The binder covered a helical surface of a tetratricopeptide repeat protein from Orientia tsutsugamushi, where aromatic and aliphatic side chains lay among charged and polar ones. All structures and effects on binding described here were computed, and none was tested experimentally.

The target sequence was: MLANKYFSKGNSFFQLRKYQKAIKNFDIAIKYQPDDAEAYFNKGIALKELGQHQEAIRNFGTAYSIQTR

The starting antibody Fv, numbered sequentially along each chain, was: VH: QVQLVESGGGVVRPGRSLRLSCAASGFTFSSYLMNWVRQAPGKGLEWVAYIKADGSEKYYRDSVKGRFTISRDDSKNTLYLQMNSLRTEDTAVYYCARAESYERPDDYFTFPMDVWGLGTTVTVSS VL: DIVMTQSPLSLSVTPGEPASISCRSSQSVQIGNFMNLLDWYLQKPGHSPQLLIYLALLRASGVPDRFSGSGSGTEYTLKISRVEAEDVGVYYCMQRLKDPYTFGQGTKLEIK

Predicted structure:
């Protein structure tokens, strides 16, 4: 329940182009549900928009890995 | 600046061999998965092979399997394609291309080919 | 092998006008509900291919925002909101979900 709340807040900030705030909320969602592949994926997109490419790659890879186990 | 330069193309008769090289510079070559992609005259792109960043696995399209060998020498920042038993349908421009990868012991994820070389031409004719 | 089919194979566009290119796969190239292993490349005349869009949606570094990608499952679209002369070339979609990686047959974009 709390994971979904913070995931939704992260998406709302992302739509507003507030990428740092989006990432903060996705991190909280991941804390409550560490296997939430979509939270990692959306965090990766926000990181890419901030130019943090290496960290984006790690998050995209984690999202893929969760979905393929 | 990131750069890939292919060499070793030429004109050969069917059944002969060629070895292509791809020299990499401006990035940490050992961190990247490397691809060969070819393009026959007037045709589209065709993926040929890739080799994982750590060299642990190699994959080939069926039409070249057993005839082509992809390899890498990270100490020389060089990717290779050994092409044996060449056929006329292997005539193409050959490109090397890098891709970022996310590798784990039991999992593997690749990114797209973000940097491509200039290409080297291979012509196989009688 | 996953067959990638592009439409149209050729289009001629007046500068400043939009363009749209479709790519259909013979089977889904999507992992889960949100990751699409579908990329777009442009090959300008006389040049090597260059990456435009990856994961169906994301612009590669240095790619202008007039390029956008969309789609999921088996149907994907590349859009150019306002075509410029430098956009001339052949556009390819490619899937990298399953070996062998496969390209569409290409879409040639020309200026009218």
């Amino acid at each position: 329940m709390l994971a979904n709340k913070y995931f939704s807040k992260g998406n709302s900030f992302f739509q507003l182009r507030k990428y740092q705030k989006a990432i903060k909320n996705f991190d909280i969602a991941i804390k409550y549900q560490p296997d939430d592949a979509e939270a990692y994926f959306n965090k990766g997109i926000a990181l890419k928009e901030l130019g943090q490419h290496q960290e984006a790659i790690r998050n995209f890879g984690t999202a893929y890995s969760i979905q393929t186990r | 600046q990131v750069q890939l330069v292919e060499s070793g193309g030429g004109v050969v008769r069917p059944g002969r061999s060629l070895r292509l090289s791809c020299a990499a510079s401006g990035f940490t070559f050992s961190s990247y998965l490397m691809n060969w992609v070819r393009q026959a005259p007037g045709k589209g792109l065709e993926w040929v092979a890739y080799i994982k960043a750590d060299g642990s696995e190699k994959y080939y399209r069926d039409s070249v399997k057993g005839r082509f060998t992809i390899s890498r020498d990270d100490s020389k920042n060089t990717l290779y394609l050994q092409m044996n038993s060449l056929r006329t349908e292997d005539t193409a421009v050959y490109y090397c291309a890098r891709a970022e990868s996310y590798e784990r012991p039991d999992d593997y994820f690749t990114f797209p080919m973000d940097v491509w070389g200039l290409g080297t031409t291979v012509t196989v004719s009688s | 092998d996953i067959v990638m089919t592009q439409s149209p194979l050729s289009l001629s566009v007046t500068p400043g006008e939009p363009a749209s290119i479709s790519c259909r796969s013979s089977q889904s190239v999507q992992i889960g509900n949100f990751m699409n292993l579908l990329d777009w490349y442009l090959q300008k005349p006389g040049h090597s291919p260059q990456l435009l869009i990856y994961l169906a949606l994301l612009r590669a570094s240095g790619v202008p925002d007039r390029f956008s990608g969309s789609g999921s499952g088996t149907e994907y679209t590349l859009k150019i909101s306002r075509v410029e002369a430098e956009d001339v070339g052949v556009y390819y979609c490619m899937q990298r979900l399953k070996d062998p990686y496969t390209f569409g047959q290409g879409t040639k974009l020309e200026i009218k």

Binder residues are labelled VH or VL throughout, and unlabelled residues belong to the target. In the starting model, CDR-H3 lay along the stretch from Ile57 to Ser65, with VH Phe109 and VH Phe111 meeting at Phe60. CDR-L1 reached from Ala37 and Phe41 across to Gln67 and Thr68, while CDR-L2 covered Ile45 and Lys48. Each candidate was made from, and compared with, the best design so far, termed the parent sequence.

Given VH Arg104Glu, the binder was predicted to bind the target less well. Neither side chain at this CDR-H3 position kept a steady hold on the target, so direct contacts did not explain the cost of reversing the charge.

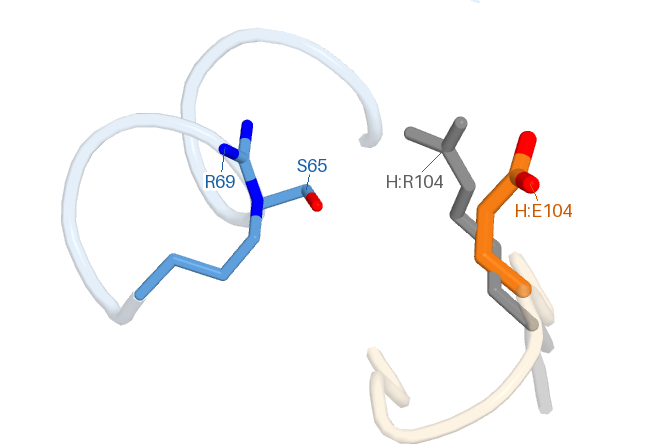
VH Arg104Glu is shown with Ser65 and Arg69, the old side chain in gray, the new one in orange and target residues in blue. These views use one predicted model apiece and draw its polar contacts as dashes; the description keeps to bonds found in a majority of the models.

The complex bearing VH Phe109Leu and VL Phe34Ser was modelled as looser than that of the parent sequence. VH Leu109 kept Tyr64 but lost Phe60 and Gly61. VL Phe34 had spanned Ala37, Glu38, Phe41 and Gln67, whereas serine reached only Phe41. Removing two broad rings probably cost more than a new hydrogen bond from VH Glu100 to His53 returned.

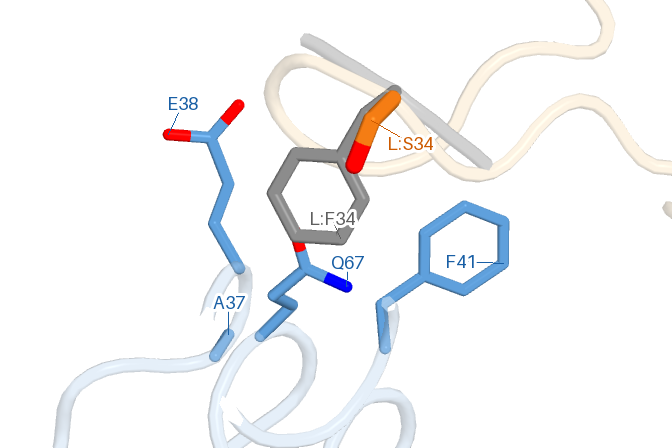
VL Phe34Ser is shown with Ala37, Glu38, Phe41 and Gln67.

Following VH Glu100Leu and VL Phe34Arg, predicted affinity decreased sharply. VH Leu100 rested on Ile57 as the glutamate had. VL Arg34 retained Phe41 and hydrogen-bonded to Asn42 but gave up Ala37, Glu38 and Gln67. A flexible, charged chain may have been a poor substitute for the ring, although the two mutations were not separated.

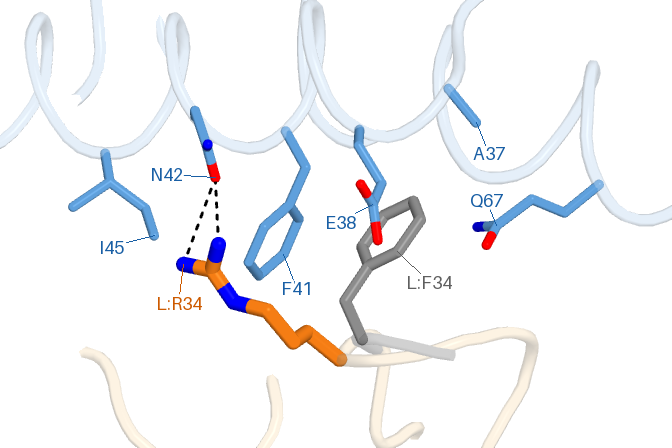
VL Phe34Arg is shown with Ala37, Glu38, Phe41, Asn42 and Gln67.

As for VL Asn33Asp with VL Phe34His, computed binding became much worse. VL Asn33 had only grazed Gln67, and the aspartate placed a negative charge near Glu38, where repulsion would be expected. VL His34 hydrogen-bonded to Glu38 and stayed against Phe41 but lost Ala37 and Gln67. Either change could have contributed.

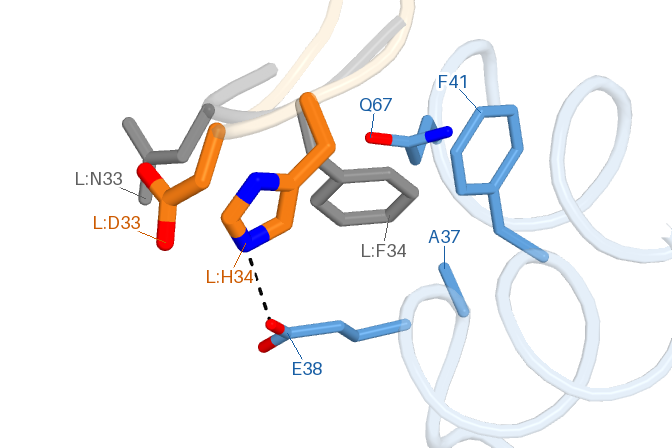
VL Asn33Asp and VL Phe34His are shown with Ala37, Glu38, Phe41 and Gln67.

With VH Phe111Met, the binder was expected to bind better. Methionine lay against Ile57 and Phe60 just as phenylalanine had, while VH Glu100 gained a hydrogen bond to His53 and VL Met35 reached Phe60. The flexible, still hydrophobic side chain may have let its neighbours settle more closely. This candidate became the parent sequence.

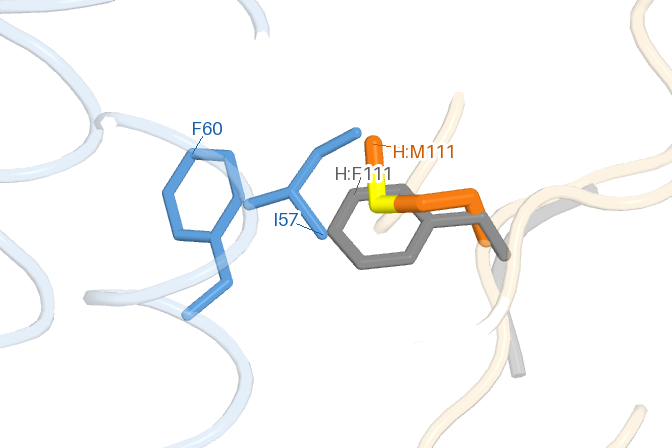
VH Phe111Met is shown with Ile57 and Phe60.

The candidate carrying VL Gly32Asp and VL Arg59Glu formed a far looser predicted complex. VL Asp32 packed against and hydrogen-bonded to Gln67, which glycine had scarcely reached, but VL Ile31 lost Thr68. VL Glu59 preserved the backbone hydrogen bond to Lys48. These modest shifts did not explain so large a loss, though replacing a glycine may have strained CDR-L1.

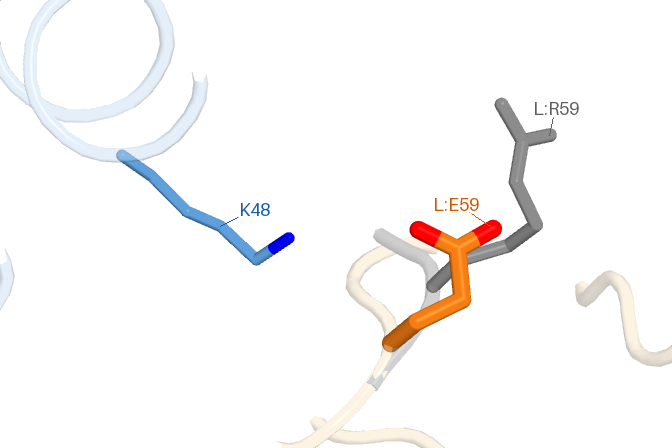
VL Arg59Glu is shown with Lys48.

After VH Asp107Glu and VH Phe109Tyr, computed affinity was roughly maintained, and the parent sequence was kept. VH Glu107 still touched Ser65 but lacked the aspartate's hydrogen bond to it and its contact with Tyr64. VH Tyr109 covered Phe60, Gly61 and Tyr64 as before, consistent with the shared ring doing the packing.

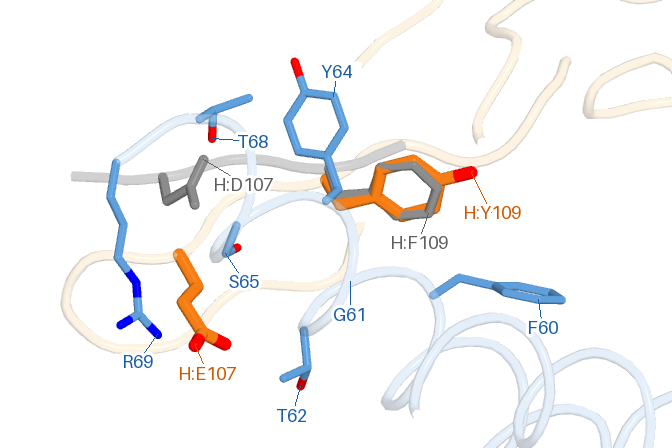
VH Asp107Glu and VH Phe109Tyr are shown with Phe60, Gly61, Tyr64 and Ser65.

In the case of VH Asp107Pro with VL Phe34Arg, modelled binding worsened. Proline kept Tyr64 and Ser65 and added Thr68, but forfeited the hydrogen bond to Ser65. VL Arg34 again bonded to Asn42 while losing Ala37 and Gln67, and VL Met35 left Phe60. The new contacts apparently did not repay those lost.

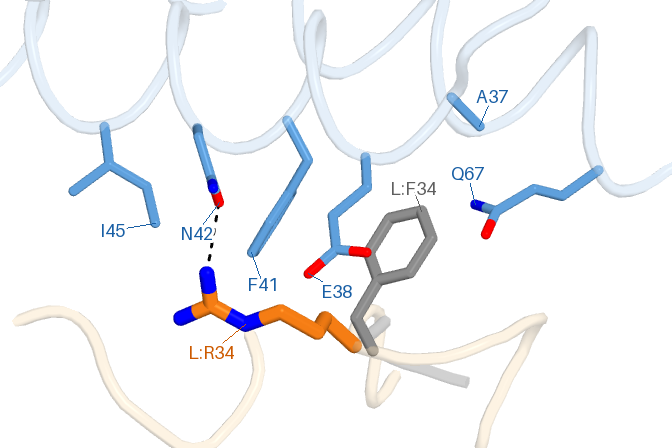
VL Phe34Arg is shown with Ala37, Glu38, Phe41, Asn42 and Gln67.

Given VH Ser101Val and VL Ile31Leu, the binder was predicted to bind better. Neither residue at VH position 101 made steady target contact. VL Leu31 retained Gln67 and Thr68 and added Tyr64, although VH Asp107 lost Tyr64 and VL Met35 lost Ala63. Leucine, branching farther from the backbone, may have fitted the tyrosine ring better, but an indirect contribution from the valine remained possible. Both mutations joined the parent sequence.

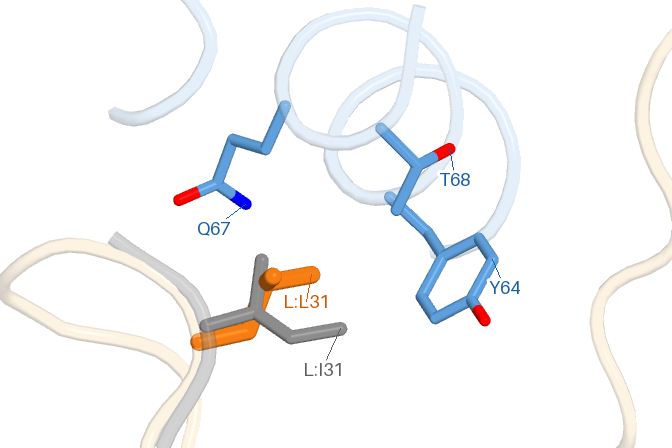
VL Ile31Leu is shown with Tyr64, Gln67 and Thr68.

The complex bearing VH Phe109Tyr and VL Leu97Gly was computed to be about as tight as that of the parent sequence. Tyrosine again preserved the contacts with Phe60, Gly61 and Tyr64. VL position 97, in CDR-L3, had no lasting target contact before or after, and VL Leu37 newly met Tyr64. Neither mutation was carried forward.

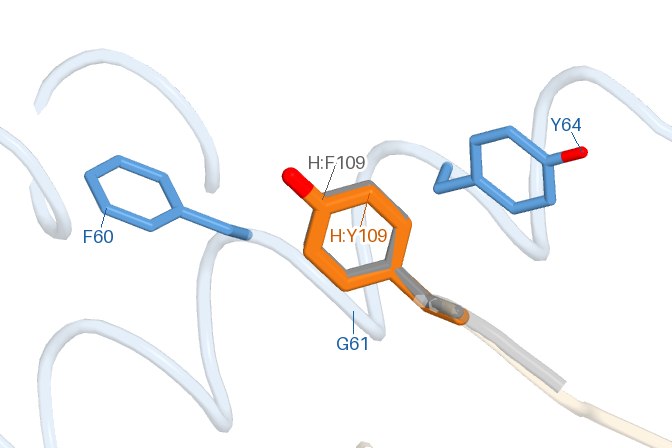
VH Phe109Tyr is shown with Phe60, Gly61 and Tyr64.

Following VL Phe34His alone, predicted affinity decreased. Histidine kept Ala37, Glu38 and Phe41 and exchanged packing against Gln67 for a hydrogen bond, while VL Met35 regained Ala63. Because this candidate isolated the position, it suggested that the site preferred a larger, nonpolar ring even to one offering a polar bond.

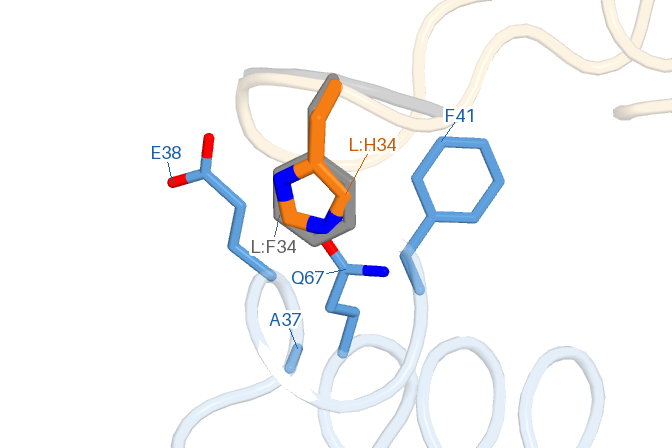
VL Phe34His is shown with Ala37, Glu38, Phe41 and Gln67.

As for VL Leu31Asn with VL Phe34Met, predicted binding became far worse. The binder could not be placed reliably, so its new contacts were unknown. Making the partner of Tyr64, Gln67 and Thr68 polar while removing the ring beside Phe41 plausibly weakened both CDR-L1 footholds.

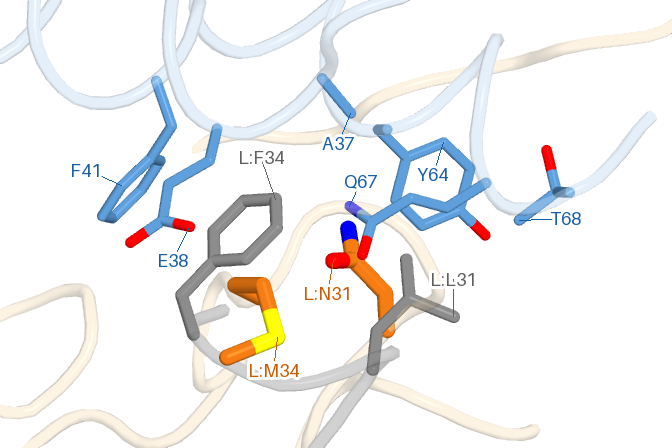
VL Leu31Asn and VL Phe34Met are overlaid on the parent sequence's pose, with Glu38, Phe41, Tyr64, Gln67 and Thr68.

With VH Tyr102Leu and VL Tyr54Pro, the binder was expected to bind less well. VH Leu102 stayed against Arg58 and Gly61 but lost the tyrosine's hydrogen bond to Thr62. The framework proline gave up Lys48, and the backbone bond from VL Arg59 to Lys48 also vanished, perhaps because proline distorted the adjoining CDR-L2. New contacts from VH Arg104 to Thr62 and VL Leu57 to Ile45 apparently did not compensate.

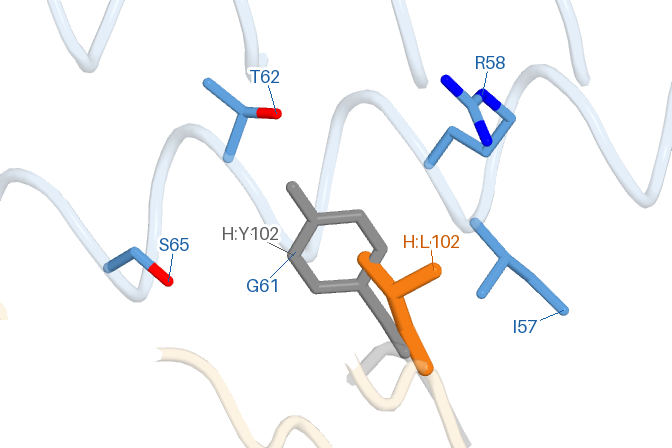
VH Tyr102Leu is shown with Arg58, Gly61 and Thr62.

The candidate carrying VH Asp107Thr and VL Leu31Gly gave a much looser predicted complex. No trustworthy arrangement emerged, leaving any explanation tentative. Glycine removed the side chain that had met Tyr64, Gln67 and Thr68, whereas VH Asp107 had touched only Ser65, but the loss could not be divided between them.

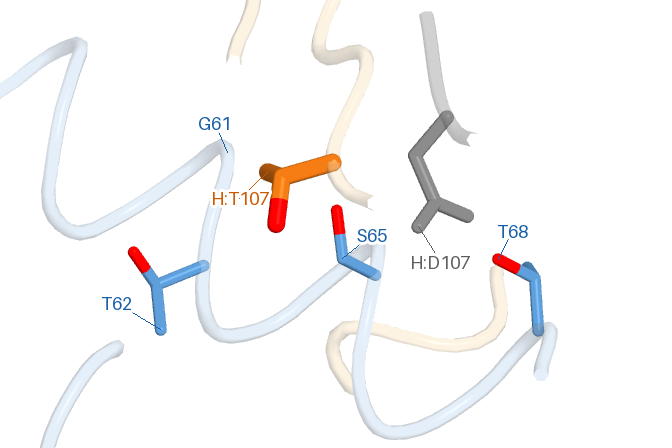
VH Asp107Thr is overlaid on the parent sequence's pose, with Gly61, Thr62, Ser65 and Thr68.

After VH Asp107Glu and VL Phe34Pro, computed affinity decreased. VH Glu107 added a hydrogen bond to Ser65, and VL Asn33 bonded to Glu38 and Gln67. However, VL Pro34 lost Ala37 and Gln67, and both VH Met111 and VL Leu55 left Phe60. Added hydrogen bonds again seemed a poor exchange for nonpolar packing.

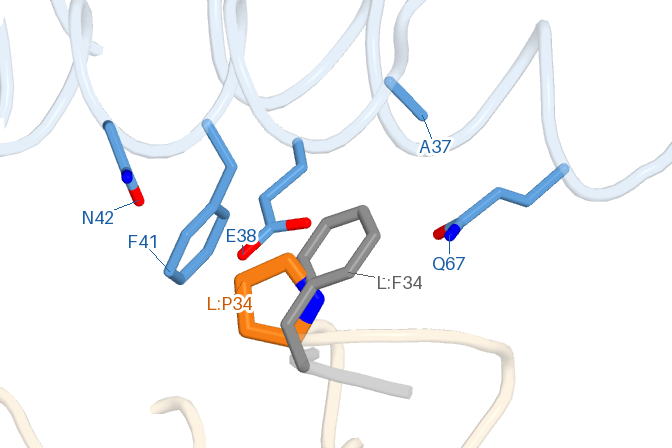
VL Phe34Pro is shown with Ala37, Glu38, Phe41 and Gln67.

The best design overall carried VH Ser101Val, VH Phe111Met and VL Ile31Leu. It was predicted to bind far better than the starting antibody, with a confidently modelled interface.

Its sequence was: VH: QVQLVESGGGVVRPGRSLRLSCAASGFTFSSYLMNWVRQAPGKGLEWVAYIKADGSEKYYRDSVKGRFTISRDDSKNTLYLQMNSLRTEDTAVYYCARAEVYERPDDYFTMPMDVWGLGTTVTVSS VL: DIVMTQSPLSLSVTPGEPASISCRSSQSVQLGNFMNLLDWYLQKPGHSPQLLIYLALLRASGVPDRFSGSGSGTEYTLKISRVEAEDVGVYYCMQRLKDPYTFGQGTKLEIK

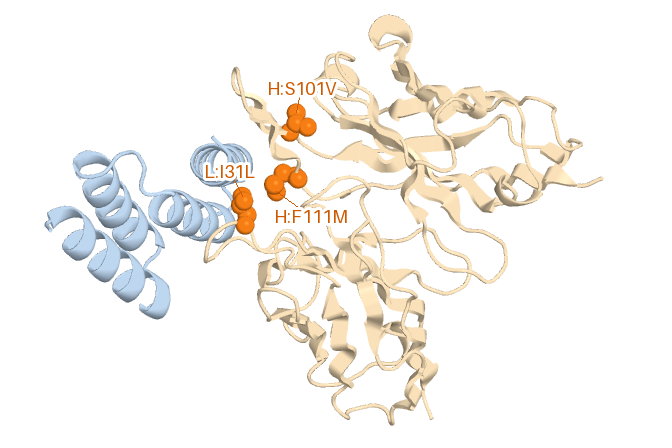
The whole final complex is shown with the target in pale blue, the binder in pale orange and the mutated side chains as orange spheres.

Taken together, the predictions favoured a binder that covered Phe41, Ile57, Phe60 and Tyr64 with well-fitted hydrophobic side chains. They preferred phenylalanine at VL position 34, where every candidate with a replacement fared worse, although only histidine was examined alone. They also favoured methionine over phenylalanine at VH position 111. On the evidence of paired mutations, VH position 109 suited either phenylalanine or tyrosine, and VL position 31 suited an aliphatic residue, particularly leucine.

VL Met35, VL Leu55 and VL Leu58 completed the hydrophobic cover but were never varied. Around it, the favoured model kept VH Glu100 bonded to Gln54, VH Tyr102 bonded to Thr62, and VL Tyr54 and the VL Arg59 backbone bond at Lys48. The predictions disfavoured candidates that made VL position 31 small or polar, put aspartate into CDR-L1 near Glu38 or Gln67, reversed the charge of VH Arg104, placed proline at VL position 54, or traded broad packing for extra hydrogen bonds.